# Tuning a nanobody against an HTH_XRE-family like protein

The target is an HTH_XRE-family like protein, or possibly one domain of it: MRHRKKAYLTPSARAYVVAAKHRLRLLLLERSINHAALAALTGIPASTISHWLNPERQDFLSLADAVVICDALEITIRDILPDAEWRKQGPERYAVLSFFLEIPIAHAQWLILVYKGAVKLFGR

The starting binder is a nanobody (VHH) of 125 residues: DVQLVESGGGLVQAGGSLRLSCAASGFTFSDYLMYWGRQAPGKGREWVSGIVKDGSYSAYASSVKGRFTISRDNAKNTLYLQMNNLKPEDTALYYCAKDGYSDSDYYYTWGPKYWGQGTQVTVSS

Predicted starting complex, target first:
């Protein structure tokens, strides 16, 4: 029996954890992996996985457990984490950011200078 | 008090398209992961697609990926399924489902606890 009490979760932390649970549930569904199959792949008890994936429970996997799961699924922790604010702005913005990452760094730097010059010239 | 009412089903020829709608009430729609499922004659229920509460991420069964698109409008409490390039094997009763959770159900089902009555989609060859 543990002596420590859990820290209180803020409403925003709870919402973030629920979002992460939802992403992981959909990732498993898309791969046709149920909790028993994930347990077999990771060595984590199926009941423990089920508790982590229940959005009405507050407990979630540790960072160590996340690494084990991600290795087994050949994904990264970023695949489980809710999207960053810029990614949530829609496929159009994500496509722009992806393009920016794919062009040569010198071209990206030049585009940044062009934008900053325009903002300075027009006052915004 | 959860109510899920599907509509938009019908008879369509292979290669055709349909758009299903699901009107949701009795719960805060924008708080929940939502699903589409289907049941073909003489078969069990099959998960088709799911979408997270803010619509930023969606997933599909391999049999429909690339042909079906799930979406939601949280302002209208409505879930959608755009079905393109329909095939005879897509013939089924389609129902939307609200995410719910039971530890025993989760081991052997895809997780939803509340289902609508469904809308029939029939694809002729």
């Amino acid at each position: 029996m543990r002596h420590r009490k859990k820290a209180y979760l803020t409403p925003s932390a709870r919402a973030y954890v629920v979002a992460a649970k939802h992403r992981l549930r959909l990732l498993l569904l898309e791969r046709s992996i149920n909790h028993a199959a994930l347990a077999a792949l990771t060595g984590i008890p199926a009941s423990t996985i089920s508790h982590w994936l229940n959005p009405e429970r507050q407990d979630f996997l540790s960072l160590a457990d996340a690494v084990v799961i991600c290795d087994a699924l050949e994904i990264t922790i970023r695949d489980i984490l809710p999207d960053a604010e810029w990614r949530k702005q829609g496929p159009e913005r994500y496509a722009v950011l992806s393009f920016f990452l794919e062009i040569p760094i010198a071209h990206a730097q030049w585009l940044i200078l062009v934008y900053k010059g325009a903002v300075k010239l027009f006052g915004r | 008090d959860v109510q899920l009412v599907e509509s938009g089903g019908g008879l369509v020829q292979a290669g055709g398209s349909l758009r299903l709608s699901c009107a949701a009430s009795g719960f805060t729609f924008s708080d929940y992961l939502m699903y589409w499922g289907r049941q073909a004659p003489g078969k069990g229920r099959e998960w088709v697609s799911g979408i997270v509460k803010d619509g930023s991420y969606s997933a599909y069964a391999s049999s429909v990926k690339g042909r079906f698109t799930i979406s939601r409008d949280n302002a209208k409490n409505t879930l959608y399924l755009q079905m393109n390039n329909l095939k005879p094997e897509d013939t089924a009763l389609y129902y939307c489902a609200k995410d719910g959770y039971s530890d025993s159900d989760y081991y052997y089902t895809w997780g939803p606890k509340y289902w609508g009555q469904g809308t029939q989609v029939t694809v002729s060859s």

Numbering runs sequentially along each chain and follows no antibody scheme. All structures here, and all judgments that a change strengthens, weakens or preserves binding, are computed rather than measured.

The site has two main parts. A target helix bearing His22, Arg23, Leu26, Leu29 and Glu30 meets the binder's CDR1, CDR2 and neighboring framework. The binder's CDR3 reaches Arg25 on that helix and spreads over a second target patch, which includes His35, Ala46 and several residues from Ser50 to Pro55.

Each trial makes one or two replacements in the template, meaning the best design so far, and is compared with it.

## CDR3 and the two parts of the site

Trial 1 combines D103Q and Y107G in CDR3. Binder Asp103 hydrogen-bonds to target His51, while binder Tyr107 rests against target His35 and Ala46. Predicted affinity for the target worsens. The variant cannot be placed reliably, so its contacts are unknown. Losing a charge, losing a ring or loosening the loop with glycine could each contribute.

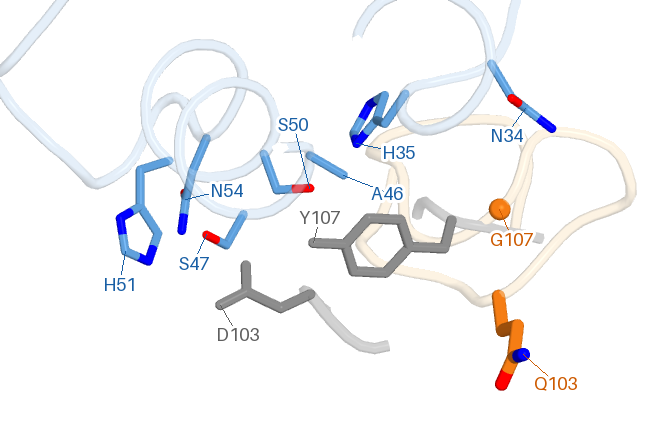
Y107G and D103Q near target His35, Ala46 and His51, with old side chains in gray, new ones in orange and target residues in blue. The close-ups each come from a single predicted structure, whose polar contacts are dashed; the description keeps to bonds found in a majority of the models.

Trial 2 pairs A59K with D99S. Binder Ala59, in CDR2, lies against target Leu26 and Glu30, and binder Asp99, in CDR3, forms a salt bridge with target Arg25. For binding, the pair is predicted to be highly detrimental. No dependable complex emerges. Serine cannot keep the salt bridge, and lysine may be too long for the space alanine fills, but the two effects cannot be separated.

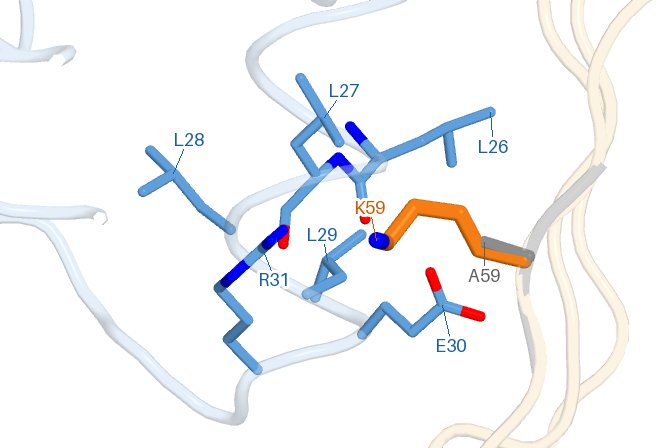
A59K, laid onto the template's pose, beside target Leu26 and Glu30.

## CDR2 against the target helix

Trial 3 makes the single replacement Y57K. The binder's Tyr57 packs against target Arg23 and Leu26. With this replacement applied, binding is expected to drop sharply. The new arrangement is uncertain, but lysine would plausibly cover the leucine poorly while bringing a positive charge close to the arginine.

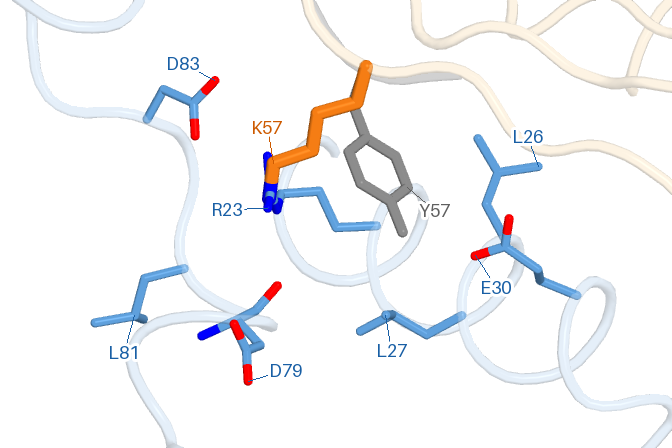
Y57K, overlaid on the template's pose, with target Arg23, Leu26 and Leu27.

Trial 4 combines Y57F with Y108T. Binder Tyr57 again starts against target Arg23 and Leu26, whereas binder Tyr108, in CDR3, has no consistent contact. The binder with both replacements is predicted to outbind the template by a wide margin. It becomes the template, and both are carried forward.

Binder Phe57 keeps the old packing and adds target Leu27, while binder Thr108 only grazes target Asn34. Elsewhere, binder Tyr60 gains a backbone hydrogen bond to target Glu30, and binder Asp103 now packs against target His51 and hydrogen-bonds to target Asn54. Binder Tyr35 loses its hydrogen bond to target Arg25. A ring without a hydroxyl may settle more easily among the target's leucines, although a smaller residue at binder position 108 could also let CDR3 shift. Neither replacement is tested alone, so the credit belongs to the pair.

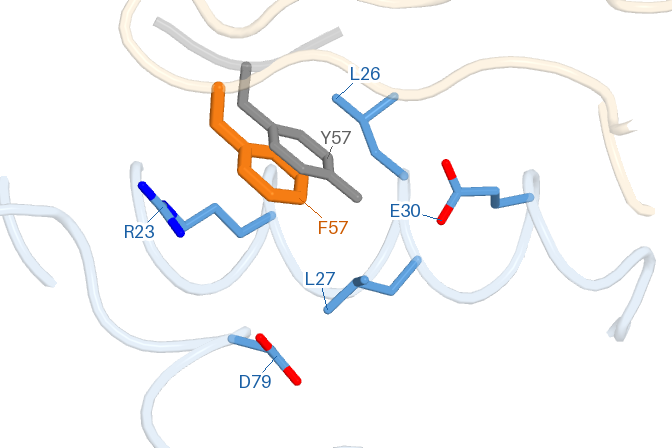
Y57F among target Arg23, Leu26 and Leu27.

## The target loop at Asn34 and the edges of the site

Trial 5 introduces T109N. In the template's CDR3, Thr109 sits against the target loop of Ser32, Ile33 and Asn34. The mutant's modelled binding is greatly diminished, and its position on the target is unresolved. Threonine's compact, branched shape may fit this loop in a way that a more polar amide cannot.

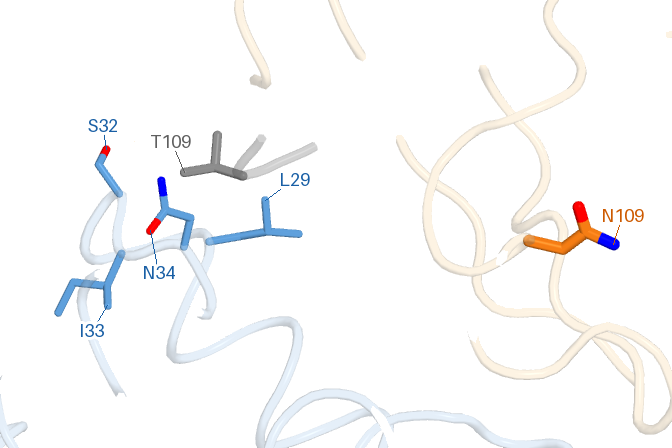
T109N, placed on the template's pose, beside target Ser32, Ile33 and Asn34.

Trial 6 joins D54W in CDR2 with D105Y in CDR3. Binder Asp54, which pairs with target Lys88 in the starting design, has no stable partner in this template. Binder Asp105 just brushes target His35 and Ser50. Computed affinity is much worse, with no trustworthy structure to explain it. Two large aromatics may crowd the edges of the site, or the lost negative charges may matter near the target's basic residues.

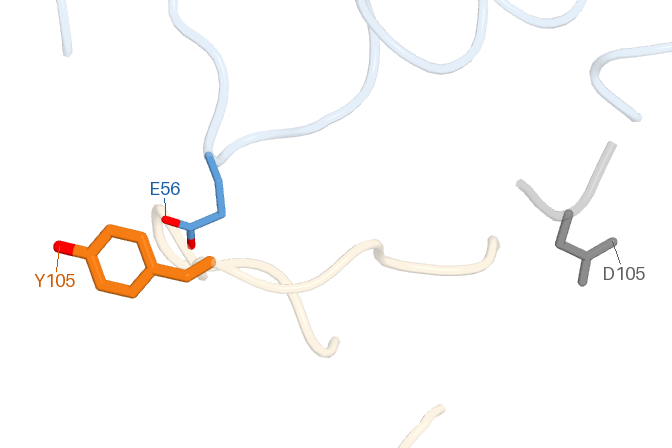
D105Y, laid onto the template's pose, near target Glu56.

## Aromatic side chains in CDR2 and CDR3

Trial 7 tests F57I, replacing the binder ring that covers target Arg23, Leu26 and Leu27. The replacement is predicted to be strongly detrimental to binding. No reliable contacts can be assigned to the isoleucine. Since it is also nonpolar, hydrophobicity alone seems insufficient. Taken with the lysine result, this suggests that the position needs a broad, flat ring.

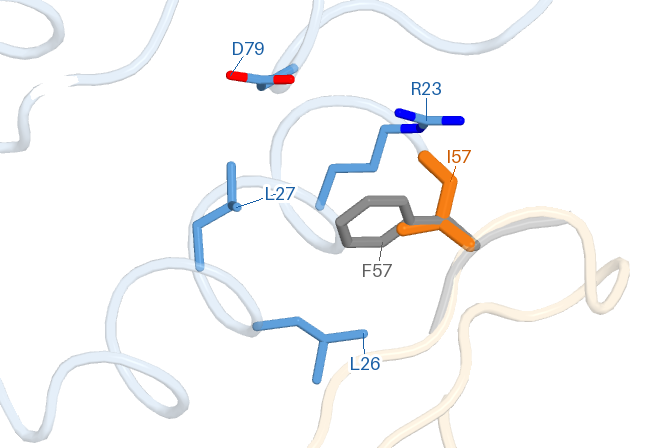
F57I, overlaid on the template's pose, with target Arg23, Leu26 and Leu27.

Trial 8 makes Y107S. In this template, binder Tyr107 has a backbone hydrogen bond to target Asn34 and leans on target Ala36. If serine takes its place, binding is expected to go down.

Binder Ser107 keeps the hydrogen bond but no longer covers target Ala36. Binder Thr109 also loses its packing against target Ser32 and Asn34, as binder Tyr101 does against target Ser50. A new salt bridge from binder Asp103 to target Arg57 does not make up the difference. The ring probably helps seat the surrounding loop, which would also fit the glycine variant in trial 1.

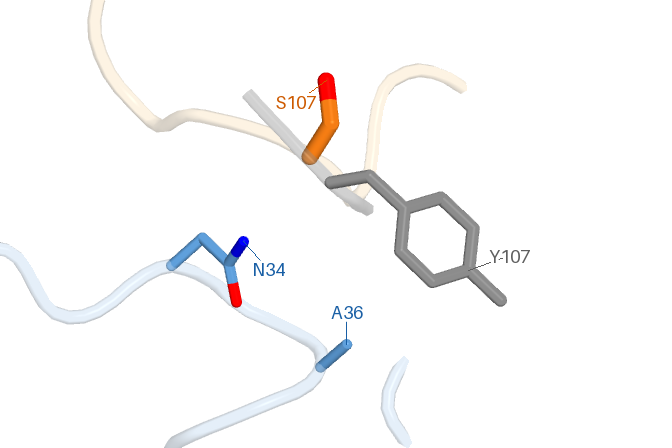
Y107S next to target Asn34 and Ala36.

Trial 9 combines F57L and Y101A. Binder Phe57 lies on target Arg23, Leu26 and Leu27. Binder Tyr101 nestles among target Arg25, His35, Ser50, Leu53, Asn54 and Pro55, and hydrogen-bonds to the backbone of that serine. In the prediction, this binder falls far short of the template and finds no clear docking position. Alanine would leave most of the tyrosine's space empty, though losing the ring at binder position 57 may hurt as well.

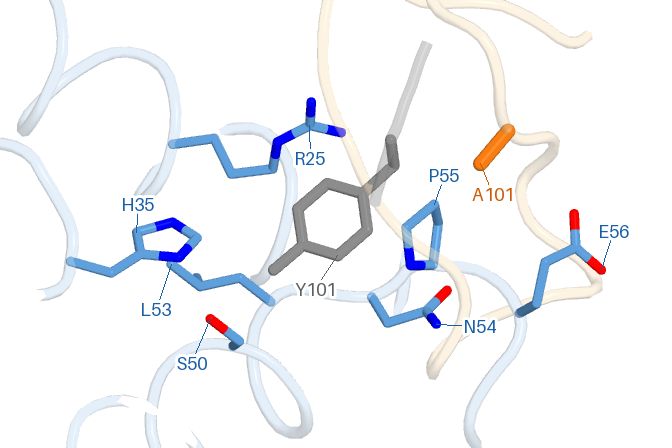
Y101A, placed on the template's pose, amid target Arg25, His35, Ser50, Leu53, Asn54 and Pro55.

## CDR3 near target Ser50 to Glu56

Trial 10 introduces S104G. Binder Ser104 makes no lasting contact with the target. The mutant's computed binding is sharply diminished, and no convincing complex is obtained. Contacts do not explain this result. Glycine may make CDR3 too flexible to hold its binding shape.

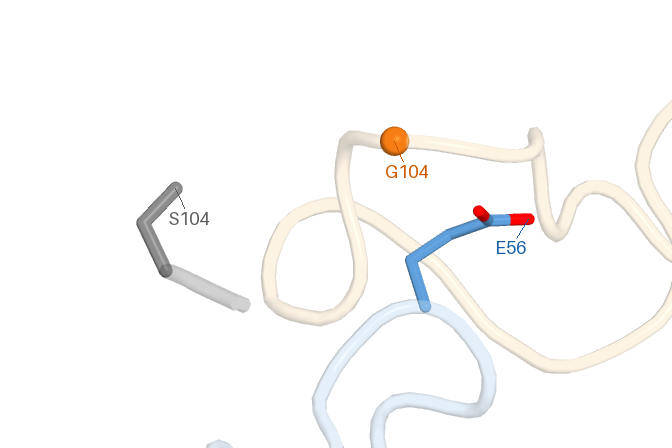
S104G, laid onto the template's pose, near target Glu56.

Trial 11 pairs S56A with Y101P. Binder Ser56, in CDR2, lightly touches target Arg23 and Asp83, while binder Tyr101 fills the space bordered by target Arg25, His35 and the stretch from Ser50 to Pro55. Predicted affinity worsens greatly, leaving the bound geometry undetermined. Proline removes the ring and its hydrogen bond and constrains the backbone. That is a plausible cause, but neither trial at binder position 101 changes it alone.

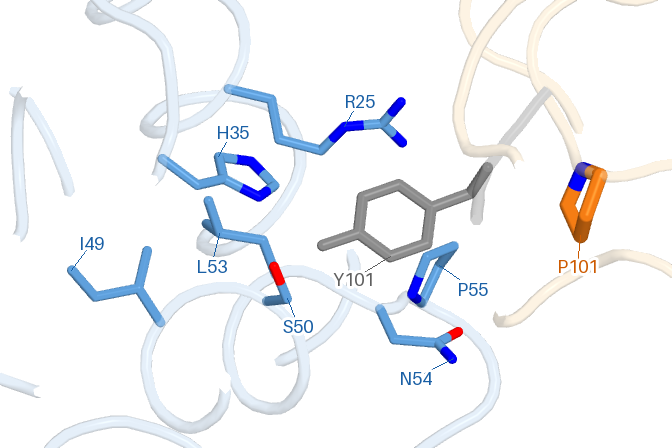
Y101P, overlaid on the template's pose, with target Arg25, His35, Ser50 and Leu53.

## Contacts around target His22 and His51

Trial 12 makes L33V in CDR1. Binder Leu33 packs against target His22 and Leu26. For modelled binding, this small change is very detrimental. The valine's contacts cannot be established, but it is shorter and branches nearer the backbone, so it may fail to reach the helix.

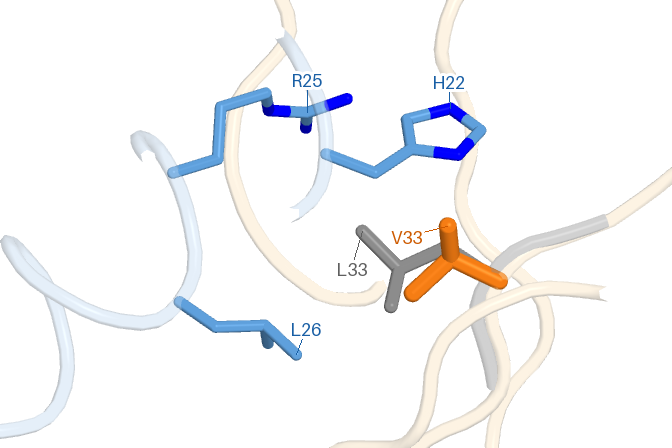
L33V, placed on the template's pose, facing target His22, Arg25 and Leu26.

Trial 13 combines I51Y and D103T. Binder Ile51, in CDR2, has only marginal contact with target Leu26. Binder Asp103 lies against target His51 and Asn54 and hydrogen-bonds to the latter. With both replacements applied, binding is expected to fall steeply. No well-defined complex results. The bulky tyrosine could disturb CDR2, and threonine could disrupt the polar contacts of CDR3.

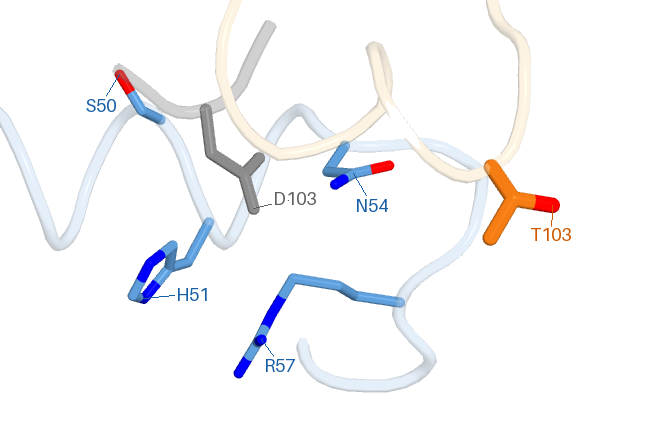
D103T from trial 13, laid onto the template's pose, near target His51, Asn54 and Arg57.

Trial 14 tests D103T alone, replacing the same binder aspartate beside target His51 and Asn54. This binder is predicted to underperform the template badly, again without a settled position on the target. D103T is thus sufficient for a large loss, and the effect of I51Y remains unknown. The position probably favors a short carboxylate, which accepts hydrogen bonds and complements nearby target Arg57. The glutamine variant in trial 1 is consistent with that reading.

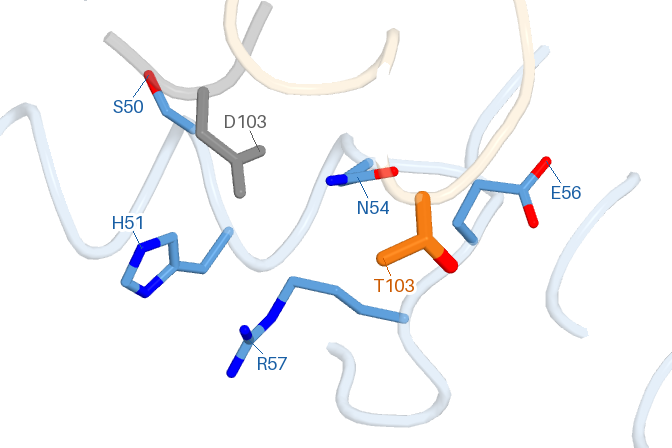
D103T alone, overlaid on the template's pose, with target His51, Asn54, Glu56 and Arg57.

Trial 15 introduces K53P in CDR2. Binder Lys53 only skims target Val18. The mutant's predicted binding is enhanced, and it becomes the template. Binder Pro53 packs against target His22, joining binder Leu33 and Val52 there. Proline likely offers a compact nonpolar surface and may stiffen the loop. Removing a positive charge near a basic helix could also help.

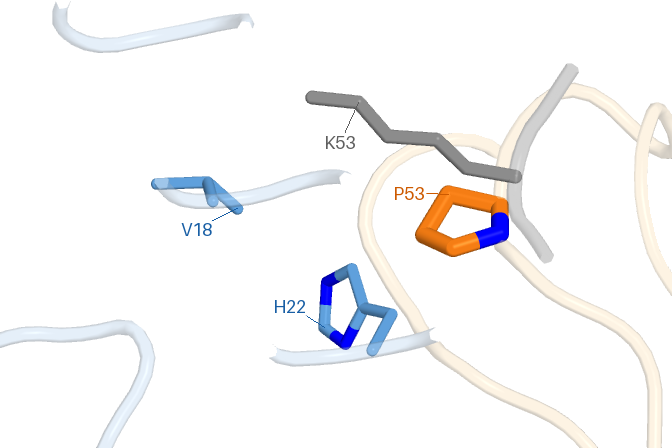
K53P beside target Val18 and His22.

## The whole interface

The best design overall carries K53P, Y57F and Y108T, and its predicted binding is far better than the starting design's. Its sequence is: DVQLVESGGGLVQAGGSLRLSCAASGFTFSDYLMYWGRQAPGKGREWVSGIVPDGSFSAYASSVKGRFTISRDNAKNTLYLQMNNLKPEDTALYYCAKDGYSDSDYYTTWGPKYWGQGTQVTVSS

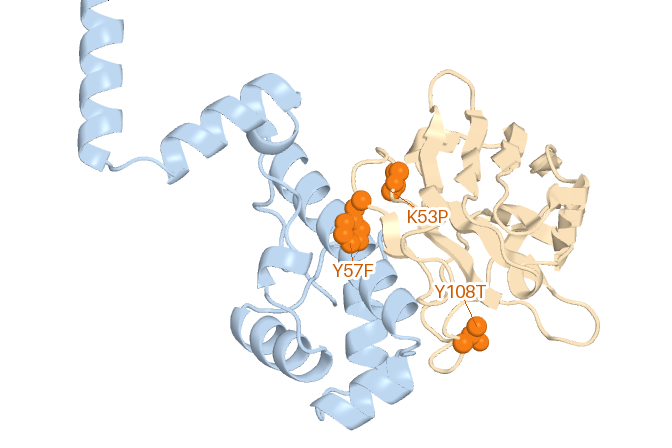
The final complex, with the target in pale blue, the binder in pale orange and the side chains that differ from the start as orange spheres.

Along the target helix, the predictions favor closely fitted nonpolar side chains: leucine at binder position 33, proline at 53 and an aromatic ring at 57, with phenylalanine in the best design. In the confidently modelled final complex, binder Tyr35, Trp47 and Trp110 also cover target Leu29, while binder Asp99 and Lys65 form salt bridges with target Arg25 and Glu30, respectively. None of these five binder residues is tested in isolation.

Across the second patch, the predictions favor a CDR3 that keeps tyrosine at 101 and 107 for packing, aspartate at 103 for target Asn54 and Arg57, and threonine at 109 against the target loop. Binder Tyr106 adds backbone hydrogen bonds to target His35 and Ala36.

The computed results argue against removing the contacting rings, shortening binder Leu33, putting lysine at position 57, trading away the interface aspartates or placing glycine at 104. They favor a snug nonpolar fit on the helix, together with a CDR3 that retains its shape and polar partners.